Point mutations in an antibody Fv against a vinculin-binding site-containing protein

The target was the vinculin-binding site-containing domain-containing protein from Euteleostomi.

Target sequence: MFVSSLQLDEGTSPEPEGSFVDYQTTMVKYSKAIAVTAQEMMTKSVTCPEELGCLASQVTTDYSQLALQGRLAAHTAEPEEIGFQIKTGVQELGHGCIFLVQKAGALQITPSDSYTKRELIECARTVTEKVLDCRRGLPSQ

Starting Fv, numbered sequentially along each chain: VH: EVTLKESGPALVKPTQTLTLTCTFSGFSLSDRGVLAGWIRQPPGKALEWLANIIVLNVKVYNPSLKNRLTISKDTSKNQVVLTMTNMDPVDTATYYCARGDLGPFDVWGQGTMVTVSS VL: DIQMTQSPSSLSASVGDRVTITCLASEDIKKSLAWYQQKPGKAPKLLIYAADKLQSGVPSRFSGSGSGTDYTLTISSLQPEDFATYYCQQYYKPPWTFGGGTKVEIK

Structure prediction before any mutation:
Amino acid sequence: MFVSSLQLDEGTSPEPEGSFVDYQTTMVKYSKAIAVTAQEMMTKSVTCPEELGCLASQVTTDYSQLALQGRLAAHTAEPEEIGFQIKTGVQELGHGCIFLVQKAGALQITPSDSYTKRELIECARTVTEKVLDCRRGLPSQ
Amino acid sequence: EVTLKESGPALVKPTQTLTLTCTFSGFSLSDRGVLAGWIRQPPGKALEWLANIIVLNVKVYNPSLKNRLTISKDTSKNQVVLTMTNMDPVDTATYYCARGDLGPFDVWGQGTMVTVSS
Amino acid sequence: DIQMTQSPSSLSASVGDRVTITCLASEDIKKSLAWYQQKPGKAPKLLIYAADKLQSGVPSRFSGSGSGTDYTLTISSLQPEDFATYYCQQYYKPPWTFGGGTKVEIK
């Protein structure tokens, strides 16, 4: 997995054009997509390991969009504590996604190994948990 | 120590519905990652996979049995249940439940012989 | 569906013989192959998983090999308790299919 989308730099963040609510809403959309894809990777590791590469690419793409929206949400958040919580949640989810994608790659090499399947399933559960943590850090509107 | 035990009728008439129960001991079906399934073996013939419950409670069935199968689990009783409709004499077999630990079936029940005849 | 063709269907051997059983898959199963031993009136017992990995508690005279579509179970020195029927099974994708079995009999 590429990790370049996880790096946040104030000099590389786009200037906000939308509202915090717009960024939060879009961030939630992508977090749900990641969770759905992670759950599909659990079942496909048992039923169709050949699809794992495509599913891992979906996670990577959706995380890149989530990280962009999360940076914008964190920048526009009030109070600043909420912005910090969003940024932290996005980074922790990013680490989970990296591990999930790495286990998908390992399972493509050794699909016969039930231990690797168990590791992938646990990584996918961790991603799902971090999606929930990320959403819990967002203020109610 | 994990053990599995099948229970159900030894004799079923043609067209009737067969219900088999597999009871797990030494392991909880509420644990994540548990894969439970059913395999049958007609007398003197090869093994045939029937159905599994896999991760996230997804049910996978042998397509050759054309929706005759239903598999479910009851975590409160630590049981997996197989239902097979429209039984026929060709379905006479020993039926096994088994646990697959995200791979091959590593723990098997002793099996239960089901005879389908009038 | 992935077809598993097992050969021979039966063989006769003496205690101490080296026995080889083969299993052919209709497509690449990526070493997602298991071998089971079954004695009359008993449930199958897992011997080998992932084509070449020995299940805990299984004697080291049993070994597996192969990749792609071609797989082999070897018993290096046949013992009296090894007279049984052996099945291969692919677990790469459903339906999880078994070979037809190989009955190993005393000569």

All structures and effects on binding described here were predicted by computation, not measured.

The first mutant, V to I at heavy-chain position 55 in CDR-H2, came out far behind the starting template in the prediction. The valine had rested against target M42, T43 and I121, whereas the mutant could not be placed reliably on the target. Isoleucine is similarly hydrophobic but one carbon larger, so space between these helical residues may have been limited.

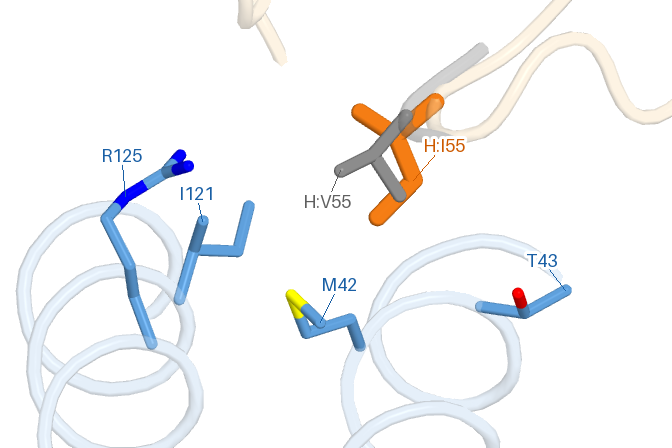
V to I at heavy-chain position 55, with the old side chain in gray, the new one in orange and target M42, T43, I121 and R125 in blue. The close-ups each come from a single predicted structure, whose polar contacts are dashed; the text counts only contacts that most of the models share.

Changing L to T at heavy-chain position 56, in the same loop, was predicted to weaken binding greatly. The leucine had lain along target Q39, M42 and T43, and no dependable complex emerged without it. The shorter, more polar threonine probably covered this stretch of helix poorly.

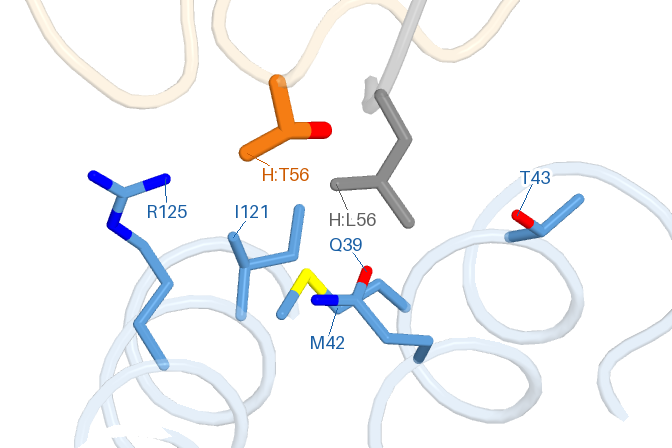
L to T at heavy-chain position 56, shown with target Q39, M42 and T43.

In CDR-L1, S to T at light-chain position 32 was predicted to be strongly deleterious. The serine had sat against S112 in a target loop, and the mutant's binding geometry was uncertain. Because threonine retains the hydroxyl, its added methyl group was the likely difficulty.

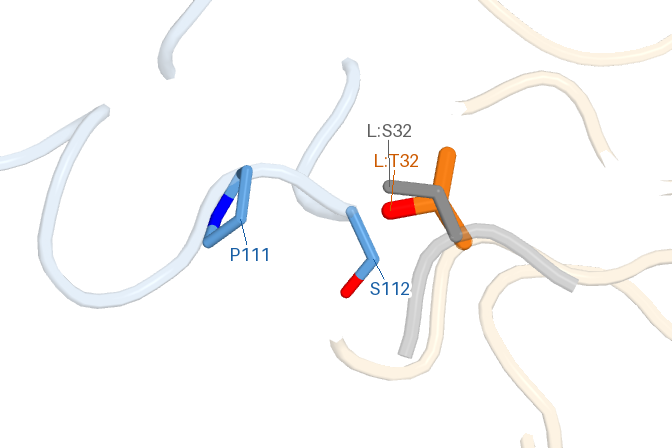
S to T at light-chain position 32, beside target P111 and S112.

The mutation R to Y at heavy-chain position 32, in CDR-H1, fell far behind the template in the prediction. The arginine had formed a salt bridge with target E122 while lying against target R125, despite their like charges. The tyrosine mutant had no trustworthy placement, which suggested that the salt bridge was worth more than any relief from repulsion.

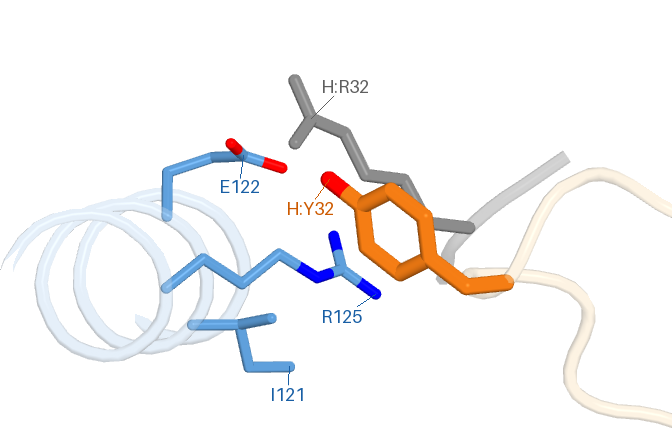
R to Y at heavy-chain position 32, overlaid on the template's pose, with target I121, E122 and R125.

Replacing L with V at heavy-chain position 102, in CDR-H3, was predicted to weaken binding. The leucine had contacted target K117, R118 and I121, and its backbone had hydrogen-bonded to K117. Valine preserved all of these and also touched target S114, so the contacts alone did not explain the loss. Its shorter side chain may have filled the site less snugly.

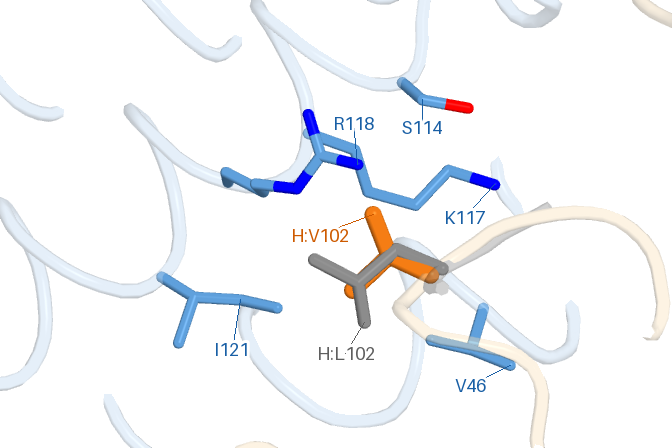
L to V at heavy-chain position 102, among target S114, K117, R118 and I121.

The mutant carrying V to P at heavy-chain position 55 came out ahead in the prediction and became the template. Where valine had met target M42, T43 and I121, proline met V46 and I121. Its compact ring may have suited a space too tight for isoleucine, and its restricted backbone may have steadied CDR-H2.

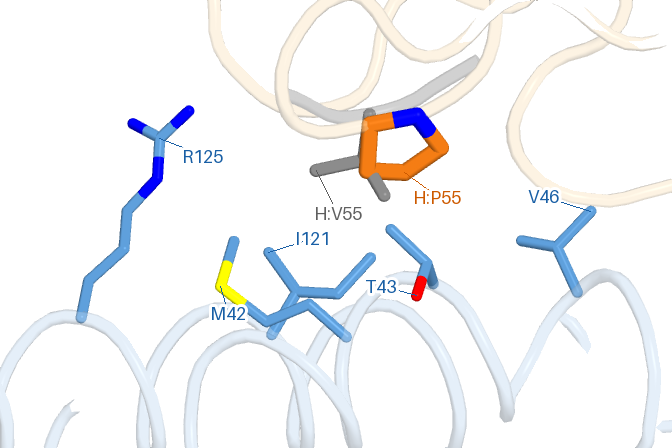
V to P at heavy-chain position 55, with target M42, T43, V46 and I121.

At light-chain position 31 in CDR-L1, K to S was predicted to be neutral and was not retained. Both side chains only grazed target S112, so neither the length nor the charge of lysine appeared to matter much.

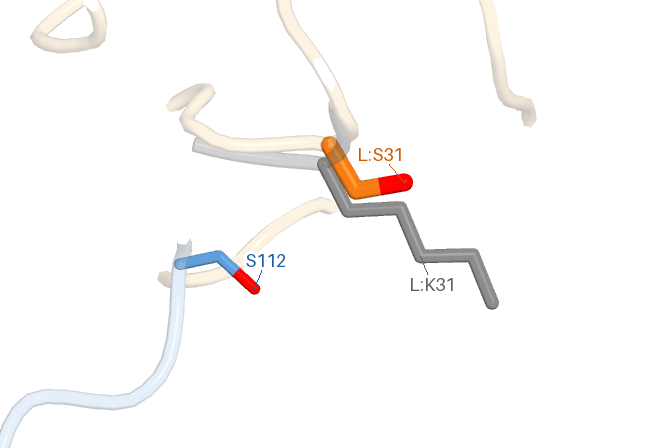
K to S at light-chain position 31, near target S112.

The mutation S to Y at light-chain position 32 was predicted to weaken binding severely. Serine had fitted against target S112, but tyrosine left the Fv without a reliable bound arrangement. Together with the threonine result, this implied that the target loop approached too closely to admit a larger side chain, even one bearing a hydroxyl.

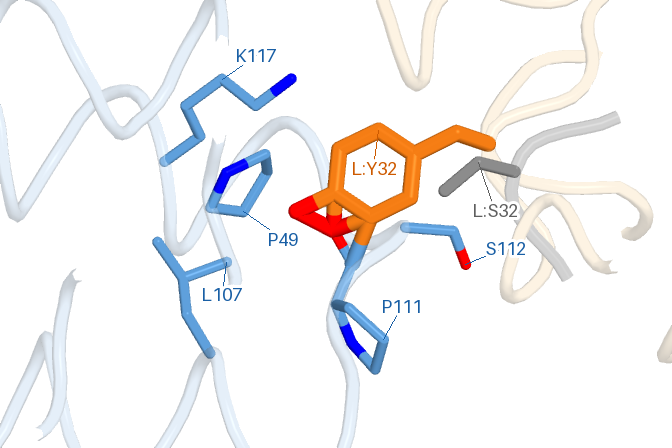
S to Y at light-chain position 32, with target P49, L107, P111, S112 and K117.

In CDR-H1, G to Y at heavy-chain position 33 was predicted to strengthen binding, and it joined heavy-chain P55 in the template. Glycine had made no consistent contact with the target. The tyrosine lay against target R118, I121 and E122 and formed a hydrogen bond with E122. The gain plausibly came from covering unused helix surface with a ring suited to its nonpolar parts and a hydroxyl suited to the carboxylate.

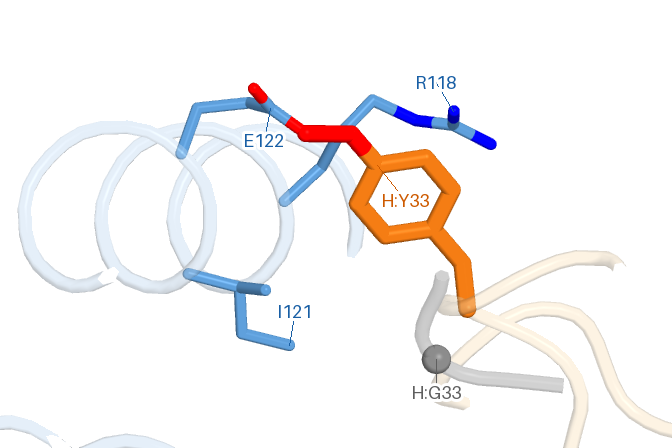
G to Y at heavy-chain position 33, alongside target R118, I121 and E122.

Changing V to I at heavy-chain position 60, in CDR-H2, left the mutant about level with the template in the prediction, and valine was kept. Isoleucine made fuller contact with target T47, which valine had only brushed, and light-chain Y91 gained contact with target S112. Added contact therefore did not by itself imply a predicted benefit.

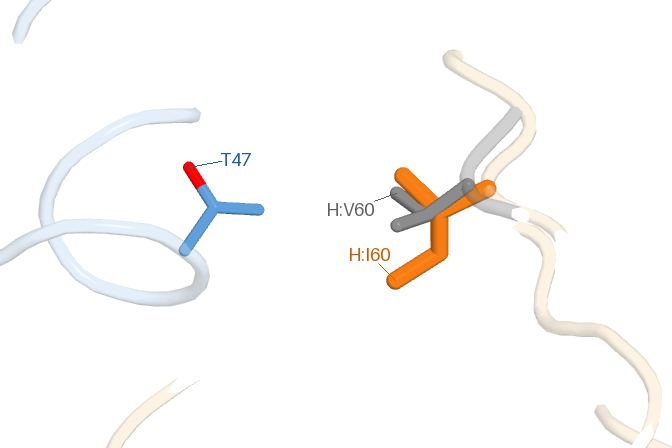
V to I at heavy-chain position 60, next to target T47.

At heavy-chain position 102, L to T was predicted to be highly deleterious. Threonine hydrogen-bonded to the backbone of target S114, a residue that the leucine backbone had engaged, and it maintained the interactions with target K117. However, it lost the packing against target R118 and I121, and heavy-chain L56 lost contact with target T43. Valine, of similar size, had incurred a milder penalty, so both reach and hydrophobicity seemed important here. Although lysine and arginine end in charges, their long carbon stems can form a nonpolar surface with a neighboring isoleucine.

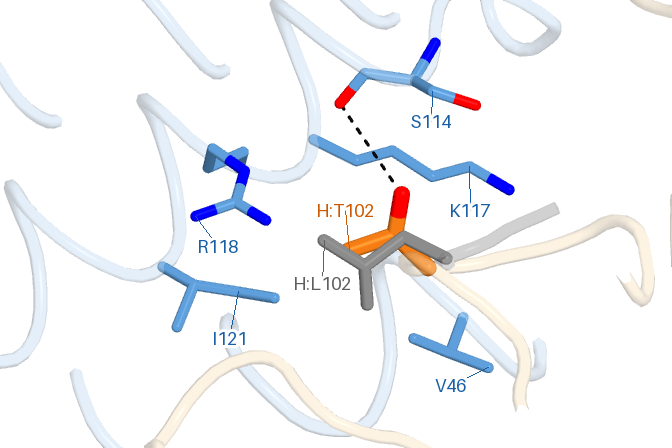
L to T at heavy-chain position 102, with target S114, K117, R118 and I121.

In CDR-L3, P to T at light-chain position 94 was predicted to be beneficial and was added to the template. Both residues rested on target T47, but threonine also formed a hydrogen bond with it, backbone to backbone. Proline lacks an amide hydrogen and constrains the chain, so replacing it may have enabled this bond. Elsewhere, heavy-chain V60 gained contact with target T47, and light-chain K93 with target C48. Heavy-chain L35 lost contact with target V46, as did heavy-chain L56 with target Q39 and T43, so a wider adjustment of the interface may also have contributed.

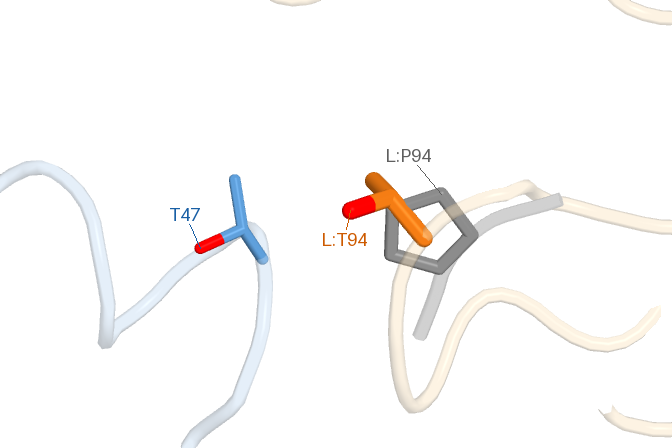
P to T at light-chain position 94, beside target T47.

The mutation V to K at heavy-chain position 58, in CDR-H2, made little difference to predicted binding and was not carried forward. Valine had leaned on target T43, whereas lysine scarcely reached it. That contact was apparently dispensable, and the new charge may have been accommodated in solvent.

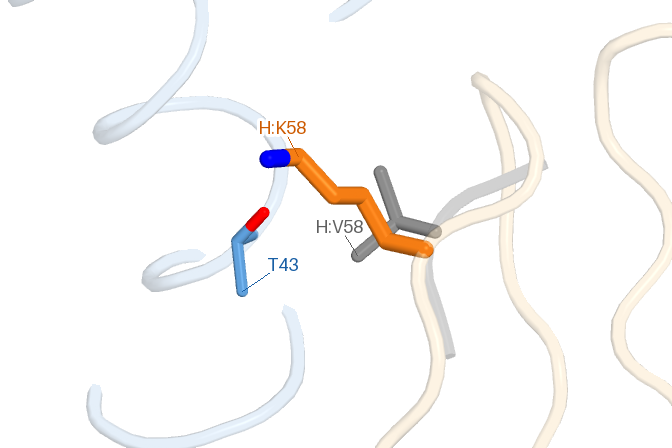
V to K at heavy-chain position 58, near target T43.

The mutant with K to N at light-chain position 31 came out roughly even in the prediction, leaving the template unchanged. Asparagine, like lysine and serine, made only glancing contact with target S112, consistent with a tolerant position at the edge of the interface.

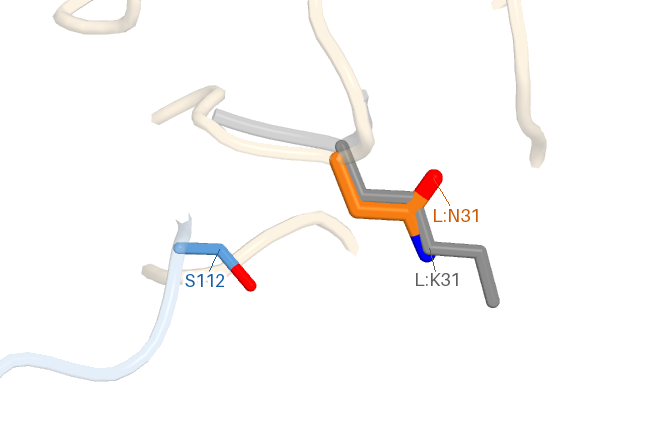
K to N at light-chain position 31, shown with target S112.

The best design combined V to P at heavy-chain position 55, G to Y at heavy-chain position 33 and P to T at light-chain position 94. It came out far ahead of the starting Fv in the prediction, and its interface was modelled with confidence.

Final Fv: VH: EVTLKESGPALVKPTQTLTLTCTFSGFSLSDRYVLAGWIRQPPGKALEWLANIIPLNVKVYNPSLKNRLTISKDTSKNQVVLTMTNMDPVDTATYYCARGDLGPFDVWGQGTMVTVSS VL: DIQMTQSPSSLSASVGDRVTITCLASEDIKKSLAWYQQKPGKAPKLLIYAADKLQSGVPSRFSGSGSGTDYTLTISSLQPEDFATYYCQQYYKTPWTFGGGTKVEIK

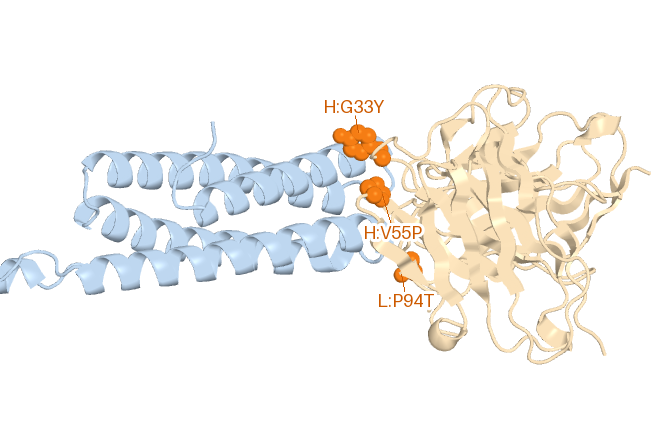
The whole final complex, with the target in pale blue, the Fv in pale orange and the side chains that differed from the start as orange spheres.

Overall, the predictions favored nonpolar coverage of target I121, combined with polar partners for the charges around it. On the heavy chain, this meant a long hydrophobic side chain at L102, an aromatic ring with a hydroxyl at Y33 and a compact residue at P55. Heavy-chain R32 supplied a positive charge for target E122, and heavy-chain D101, which was not varied, supplied a negative one for target R118. Leucine was preferred to threonine at heavy-chain position 56, which remained against target M42.

On the light chain, the predictions favored a small serine at position 32, hydrogen-bonded in the final model to the backbone of target S112, and a residue at position 94 whose backbone could bond with target T47. Light-chain Y92 against target P49 and P111, K93 paired with target E50, and W96 against target V46 extended the interface, although their preferences went untested. Light-chain position 31 and heavy-chain positions 58 and 60 tolerated the mutations tried without predicted gain. The predictions disfavored extra bulk at heavy-chain position 55 or light-chain position 32, shorter or more polar replacements for heavy-chain L56 and L102, tyrosine in place of heavy-chain R32, and proline at light-chain position 94.